# Nanobody design review: a Natronoarchaeum halobacterial output domain

The target is a halobacterial output domain-containing protein from Natronoarchaeum.

Target sequence: MTGTTHGGHDRQQRIKREWDETTPPSTALVRAVANARGVEPTDLRPLYEVVDAEALDSLVRERDVTMTVEYHDFLATIHGDGRIELVDCEDES

Starting nanobody, numbered sequentially along the chain: QVQLAETGGGLVQPGGARTLSCAASESILSFSALGWYRQAPGKPRELVAEITGGGRLTYGDSLKGRFTISRDNAANTVNLQMNNLAPEDTALYYCNAELSFTRVSVHYWGQGTQVTVSS

Predicted starting complex, target first:
Amino acid sequence: MTGTTHGGHDRQQRIKREWDETTPPSTALVRAVANARGVEPTDLRPLYEVVDAEALDSLVRERDVTMTVEYHDFLATIHGDGRIELVDCEDES
Amino acid sequence: QVQLAETGGGLVQPGGARTLSCAASESILSFSALGWYRQAPGKPRELVAEITGGGRLTYGDSLKGRFTISRDNAANTVNLQMNNLAPEDTALYYCNAELSFTRVSVHYWGQGTQVTVSS
């Protein structure tokens, strides 16, 4: 039933995750998105449909590189210092 | 692999001017955009100015025409002219080069050059 939700400002959730030497950026990204959606990683569309995982893992390891990836309605920012930040993309049409 | 080197930072009196320069190890023509960002202590990094490969210019809202970005293709540099500097402009200024793809952007950063505006 619609009508229980009032119009208003929703807080945009910034989700912070980490990648490291044992959890590459591509793996950490998929896990972070799966966790944010409440599903298993195997339930997501393959990351390869958005970005080459090897390229992502290689480029972000350079300390002076930041990558932004749109994946499953999230804008993910992947930092060379190990941080991954997810912001929920607005998907109203 | 891509290296960016900023120069021109330092101490400046209020109302003063300064030009920052960024030298790139790769041709600046190969990037989708080039720009300057800044980060003051305790604040997020913010866009100062950007110039796209097509020449479109974008400036941060708080700068109000005091800053001008340009590129020198022959010298392979991107430059930021800053005028009428105020203490609020104190920050670490970073050169940035961007490659943009359909759903992915890659940003390369320099080490940053400090600009400090004090009385």
């Amino acid at each position: 039933m619609t009508g229980t939700t009032h119009g208003g400002h929703d807080r945009q959730q910034r989700i912070k995750r980490e990648w490291d030497e044992t959890t590459p950026p591509s793996t950490a990204l998929v896990r972070a998105v799966a966790n944010a959606r409440g599903v298993e990683p195997t339930d997501l569309r393959p990351l390869y449909e958005v970005v080459d995982a090897e390229a992502l893992d290689s480029l972000v390891r350079e300390r002076d590189v930041t990558m932004t990836v749109e994946y499953h309605d999230f804008l993910a920012t992947i930092h060379g210092d190990g941080r991954i930040e997810l912001v929920d993309c607005e998907d109203e049409s | 692999q891509v290296q960016l080197a900023e120069t021109g930072g330092g101490l400046v009196q209020p109302g003063g001017a300064r030009t920052l320069s960024c030298a790139a190890s790769e041709s600046i023509l190969s990037f989708s955009a080039l720009g300057w960002y800044r980060q003051a202590p305790g604040k997020p990094r913010e866009l100062v100015a950007e110039i796209t490969g097509g020449g479109r210019l974008t400036y941060g809202d708080s700068l109000k025409g005091r800053f001008t970005i340009s590129r020198d293709n022959a010298a392979n540099t991107v430059n930021l002219q800053m005028n009428n500097l105020a203490p609020e402009d104190t920050a670490l200024y970073y050169c940035n080069a961007e490659l943009s793809f359909t759903r992915v952007s890659v940003h390369y950063w320099g080490q940053g050059t400090q600009v400090t505006v004090s009385s």

Every structure and every effect on binding described here comes from computation, not from experiment.

Variant 1. The predicted affinity of S105->N, V106->I and H107->E comes out behind the starting design, which remains the template. These CDR3 positions keep their contacts: 105 and 107 form backbone hydrogen bonds with target strand residues T68 and T66, and 106 rests against target M67. Binder V104 now also reaches M67, but framework W109 loses its hydrogen bond to T66, which may contribute to the decline.

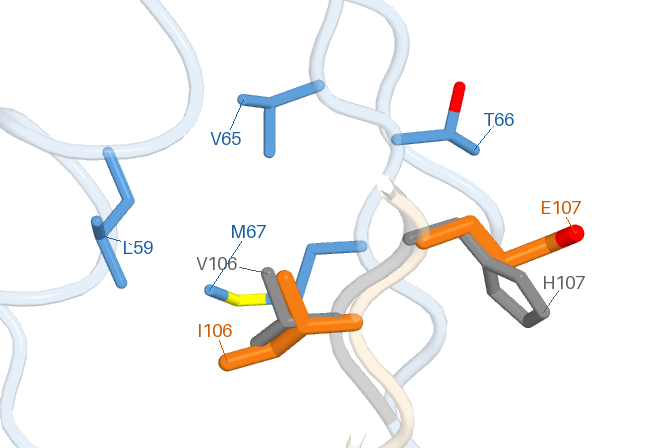
V106->I and H107->E near target V65, T66 and M67, with old side chains gray, new ones orange and target residues blue. Dashes in these pictures mark polar contacts in a single prediction; the text counts only contacts that most of the models share.

Variant 2. With G53->A, R103->Y and V104->F in place, the binder is predicted to outbind the template. Position 103 trades a salt bridge with target E70 for packing against target helix residue V50, keeping its backbone bond to E70. F104 adds target M67 to the valine's partners, V51 and V69. Fuller hydrophobic coverage plausibly explains the gain, though no mutation is isolated. A53, in CDR2, makes no lasting contact. All three carry forward.

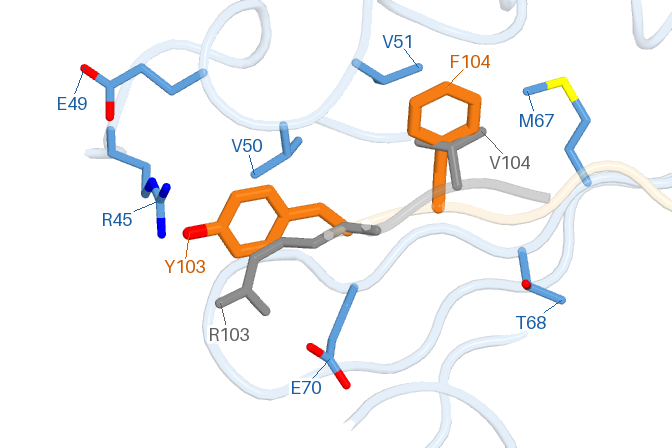
V104->F and R103->Y with target V50, V51, M67 and E70.

Variant 3. The F101->M, F104->R and S105->G variant is expected to bind far less avidly than the template, which stays. It cannot be placed reliably on the target, so its contacts are unknown. Binder F101 has no stable contact to lose, whereas arginine at 104 would bring a charge to the hydrophobic target patch of V51, M67 and V69, a likely liability.

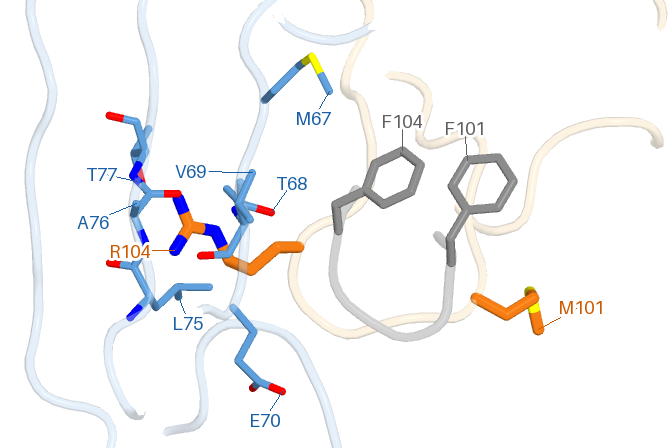
F104->R and F101->M, overlaid on the template's pose, near target M67, T68, V69 and E70.

Variant 4. All told, the E98->R variant is predicted to bind the target more strongly, and it becomes the template. Neither side chain at this CDR3 position steadily touches the target, so contacts do not explain the gain. The charge reversal may suit an acidic target at longer range.

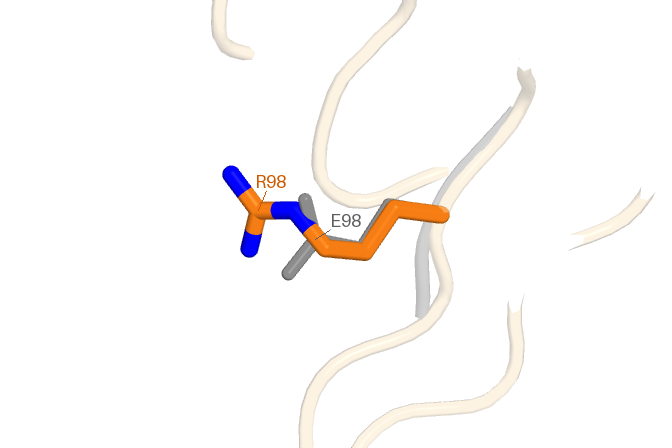
E98->R, with no target residue near enough to draw.

Variant 5. Predicted affinity for F104->Y, S105->A and V106->A is severely compromised, and the template stands. No dependable binding geometry emerges. Tyrosine would add a hydroxyl to the hydrophobic patch, and alanine at 106 would offer less to target M67, but these possible costs cannot be separated from the change at 105.

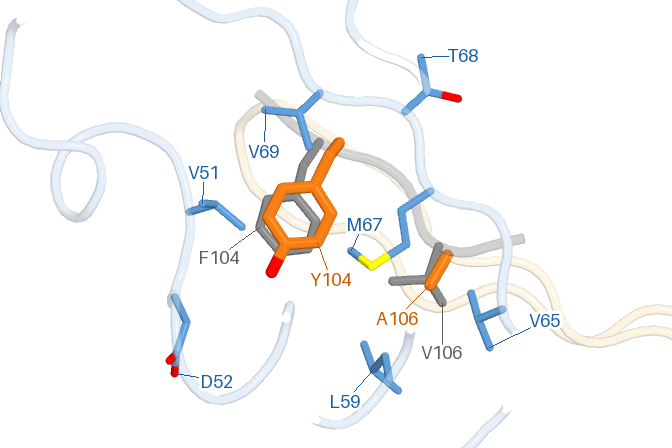
F104->Y and V106->A with target V51, L59, M67 and V69.

Variant 6. The binder receives Y103->I, S105->P and Y108->F, and the computed outcome is a steep decline, with no trustworthy placement. In the template, which is kept, these positions meet target V50, T68 and V65 respectively. Proline lacks an amide hydrogen and fits strands poorly, so it may break the backbone pairing with T68.

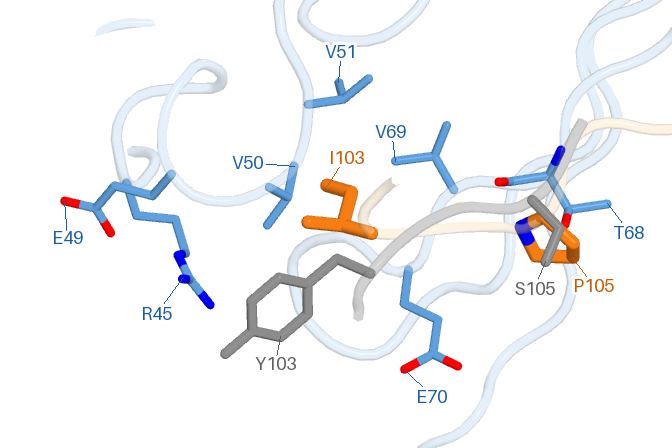
Y103->I and S105->P, superimposed on the template's pose, near target V50, T68 and E70.

Variant 7. Set against the template, the modelled affinity of S105->G comes out far behind, so serine stays. Glycine retains the backbone bond to target T68 and even adds another hydrogen bond to that residue, while binder Q1 loses its bond to the backbone of target R63. These shifts hardly explain so large a drop. Glycine's flexibility may make the paired strand costlier to hold in shape.

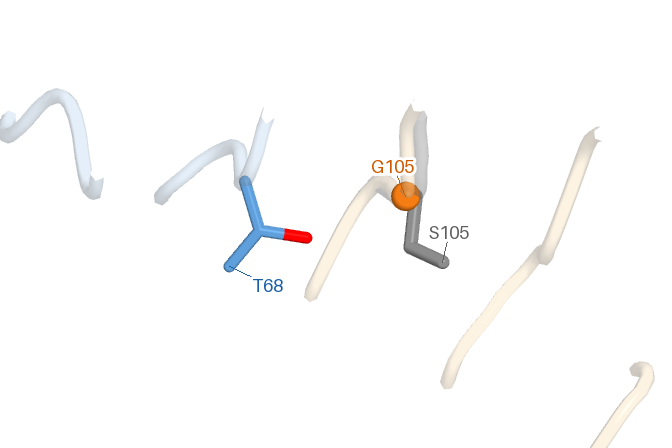
S105->G beside target T68.

Variant 8. With Y103->F, S105->N and Y108->I in place, the binder is predicted to underperform the template badly, and none is kept. F103 still meets target V50 but loses the backbone bond to E70. I108 only grazes target D64 and V65, where tyrosine lies against V65. Binder Q1 loses its bond to target R63, and binder W109 its packing against target D64, suggesting loosening at both ends of the strand.

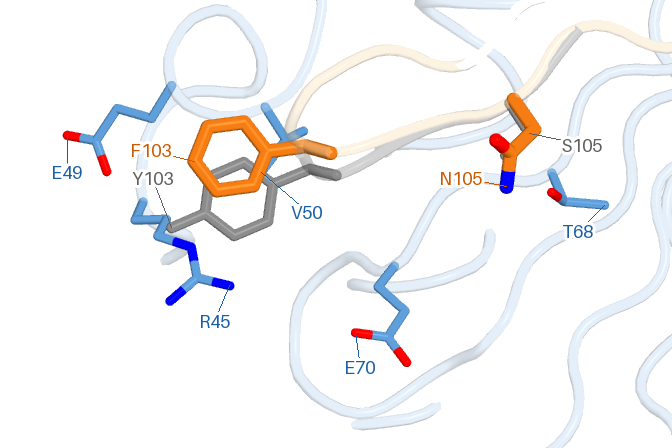
Y103->F and S105->N with target V50, T68 and E70.

Variant 9. The Y103->H, S105->D and Y108->R variant is expected to bind much less avidly than the template and is dropped. All three positions keep their contacts, and R108 gains a salt bridge with target E62. However, binder Q1 loses its bond to target R63, while binder W109 loses packing, and Q111 a hydrogen bond, with target D64. An added carboxylate at 105 may also suit this acidic target poorly.

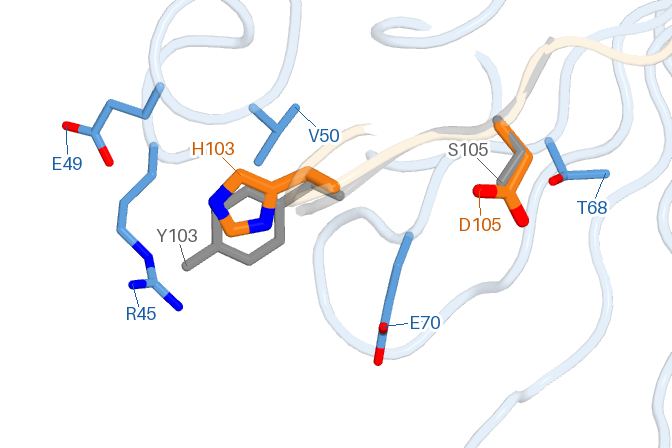
Y103->H and S105->D near target E49, V50, T68 and E70.

Variant 10. Taken together, Y103->P, V106->I and Y108->E give far weaker predicted binding, leaving the template unchanged. The modelled complex is too uncertain to read. Proline could disrupt backbone pairing with target E70, and glutamate at 108 could be repelled by target E62 and D64.

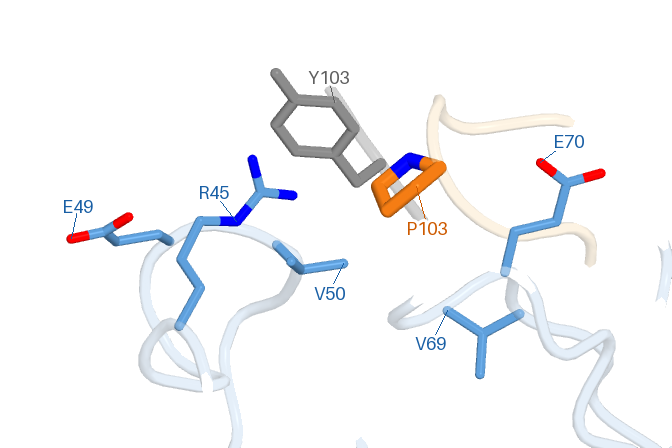
Y103->P with target V50, V69 and E70.

Variant 11. Computed affinity for Y103->F, F104->Y and S105->P is heavily compromised, so the template holds. No reliable binding mode is found. The same is true of variants 5 and 6, which share F104->Y and S105->P respectively, casting suspicion on both mutations without isolating either.

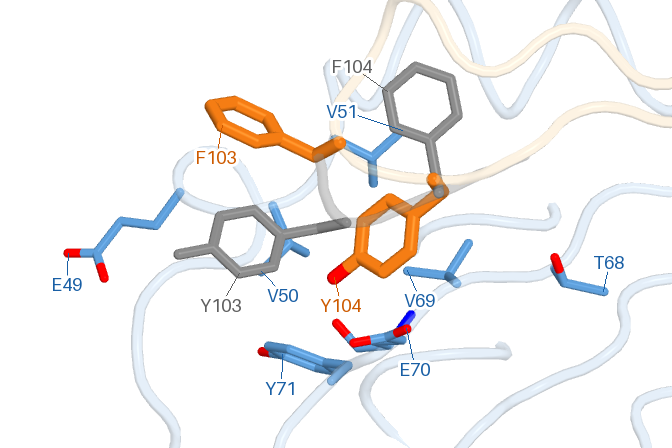
F104->Y and Y103->F, laid over the template's pose, near target V50, V51, V69 and E70.

Variant 12. A single mutation is made, Y103->H, and the predicted outcome is essentially no change. Histidine preserves the packing against target V50 and the backbone bond to E70, suggesting that either ring serves. Binder Q1 loses its bond to target R63 here too, so that loss alone probably does not explain earlier declines. The template keeps tyrosine.

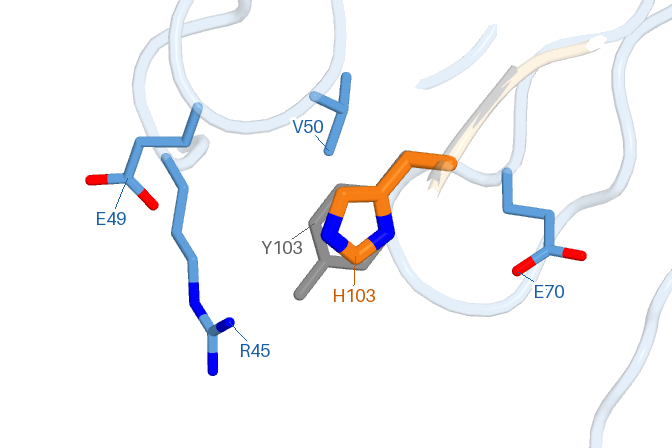
Y103->H beside target R45, E49, V50 and E70.

Variant 13. The predicted affinity of T58->S, H107->W and Y108->N comes out ahead of the template, and all three carry forward. W107 keeps the backbone bond to target T66, spreads across T66, M67 and T68, and adds a hydrogen bond to T68. N108 merely brushes target D64 and V65, and position 58, in CDR2, has no steady contact before or after. The broad indole seems to more than repay the packing lost at 108.

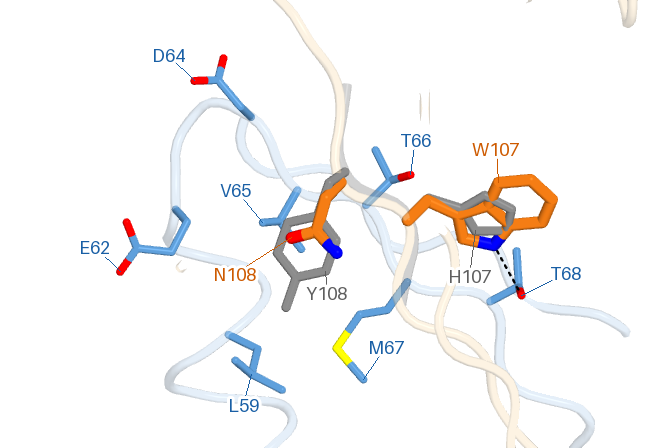
H107->W and Y108->N along target D64, V65, T66, M67 and T68.

Variant 14. With Y103->G, S105->A and V106->I in place, modelled binding falls far short of the template, which is retained. Backbone bonds to target E70 and T68 persist, as does contact with M67, but glycine has no side chain to cover target V50. That is the only visible loss, though the other mutations may carry costs of their own.

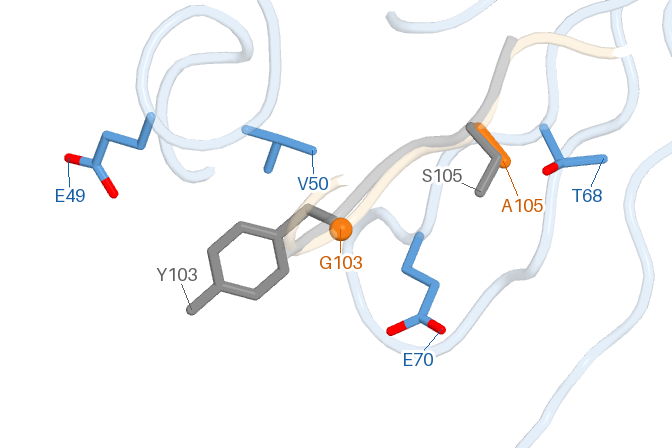
Y103->G and S105->A with target V50, T68 and E70.

Variant 15. The Y103->R, F104->L and V106->I variant is expected to bind far less avidly than the template and is set aside. R103 keeps tyrosine's contacts with target V50 and E70 without recovering the original salt bridge, and I106 still meets target M67. L104 touches M67 but no longer reaches target V51 or V69, suggesting that leucine cannot span the patch as phenylalanine does.

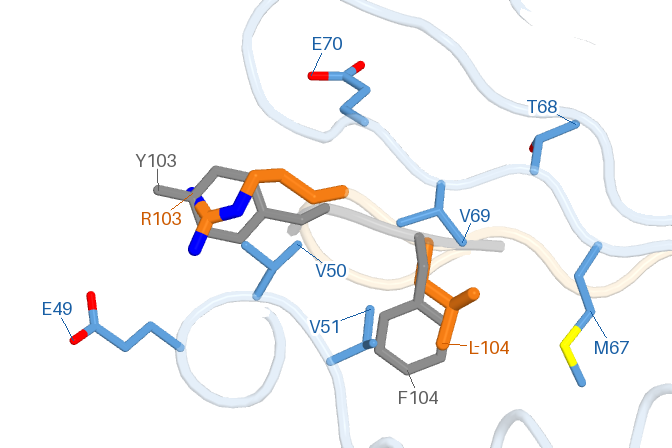
Y103->R and F104->L near target V50, V51, M67 and V69.

Variant 16. Overall, the Y103->F, S105->N and N108->P variant is predicted to bind much more weakly, and the template stays. No credible pose is available to explain why. Proline may distort the backbone between binder W107 and W109, which pair with target T66 and D64, and S105->N also appears in two earlier declines.

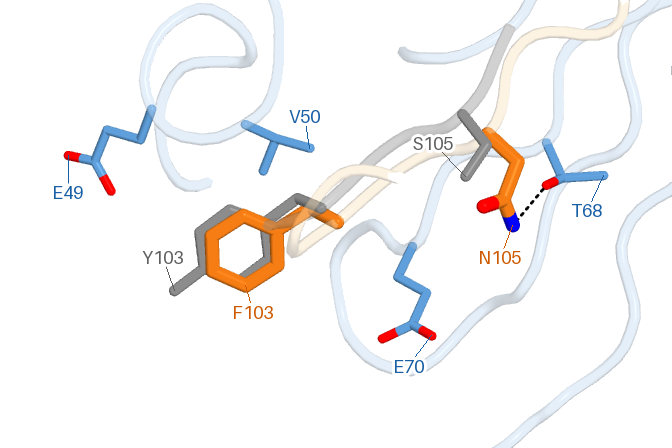
Y103->F and S105->N beside target E49, V50, T68 and E70.

Variant 17. Predicted affinity for W107->Q is sharply compromised, so tryptophan stays. Glutamine holds the backbone bond to target T66 but loses the packing across T66, M67 and T68 and the hydrogen bond to T68. This isolates the side chain's value and supports tryptophan as a source of the gain in variant 13.

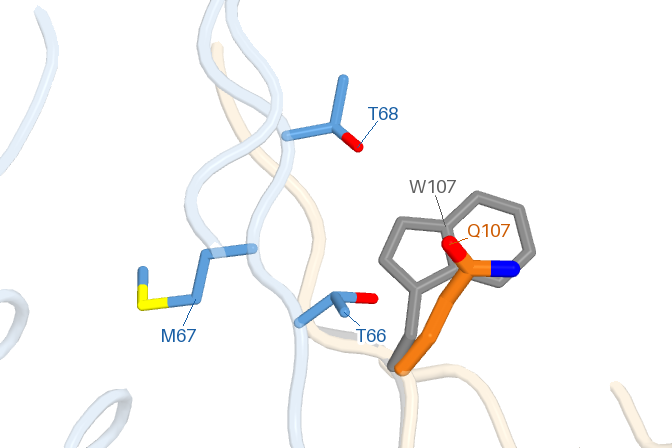
W107->Q with target T66, M67 and T68.

Variant 18. The binder receives Y103->G alone, and the computed outcome is a decline, leaving the template in place. The backbone bond to target E70 survives, but packing against V50 disappears, which probably accounts for the loss. The drop is smaller than in variant 14, implying an added cost there from S105->A, V106->I or both.

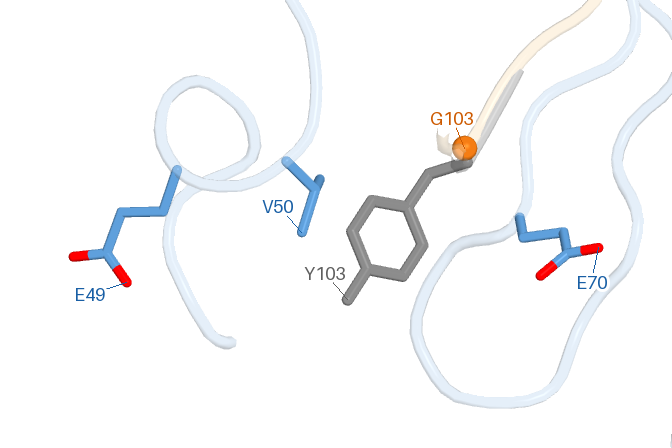
Y103->G near target E49, V50 and E70.

The best design is variant 13, predicted to bind far better than the start. It carries G53->A, T58->S, E98->R, R103->Y, V104->F, H107->W and Y108->N.

Final sequence: QVQLAETGGGLVQPGGARTLSCAASESILSFSALGWYRQAPGKPRELVAEITAGGRLSYGDSLKGRFTISRDNAANTVNLQMNNLAPEDTALYYCNARLSFTYFSVWNWGQGTQVTVSS

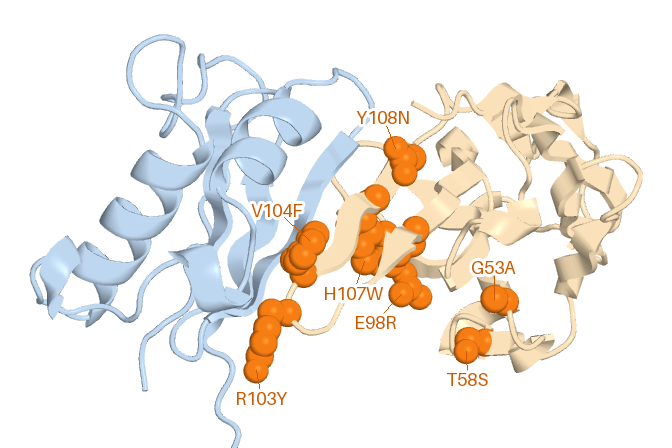
The whole final complex, with the target pale blue, the binder pale orange and side chains that differ from the start as orange spheres.

The predictions favor a binder that pairs with the target's strand, through backbone bonds from binder 103, 105, 107 and 109 to target E70, T68, T66 and D64. On that frame they favor phenylalanine at 104 to span target V51, M67 and V69, tryptophan at 107 to cover target T66 through T68, and a ring such as tyrosine or histidine at 103 against target V50. Framework W109 and Q111 engage target D64, and binder Q1 rests against target E62.

Binder S105 and V106 are best retained, since every variant altering either is predicted to bind more weakly, although only S105->G is tested alone. Arginine is favored over glutamate at 98 despite making no steady contact, and 108 need not be aromatic when W107 is present. The predictions disfavor glycine at 103 or 105 and glutamine at 107. On the weaker evidence of combined mutations, they also disfavor prolines or acidic residues along the pairing strand, and arginine, tyrosine or leucine at 104.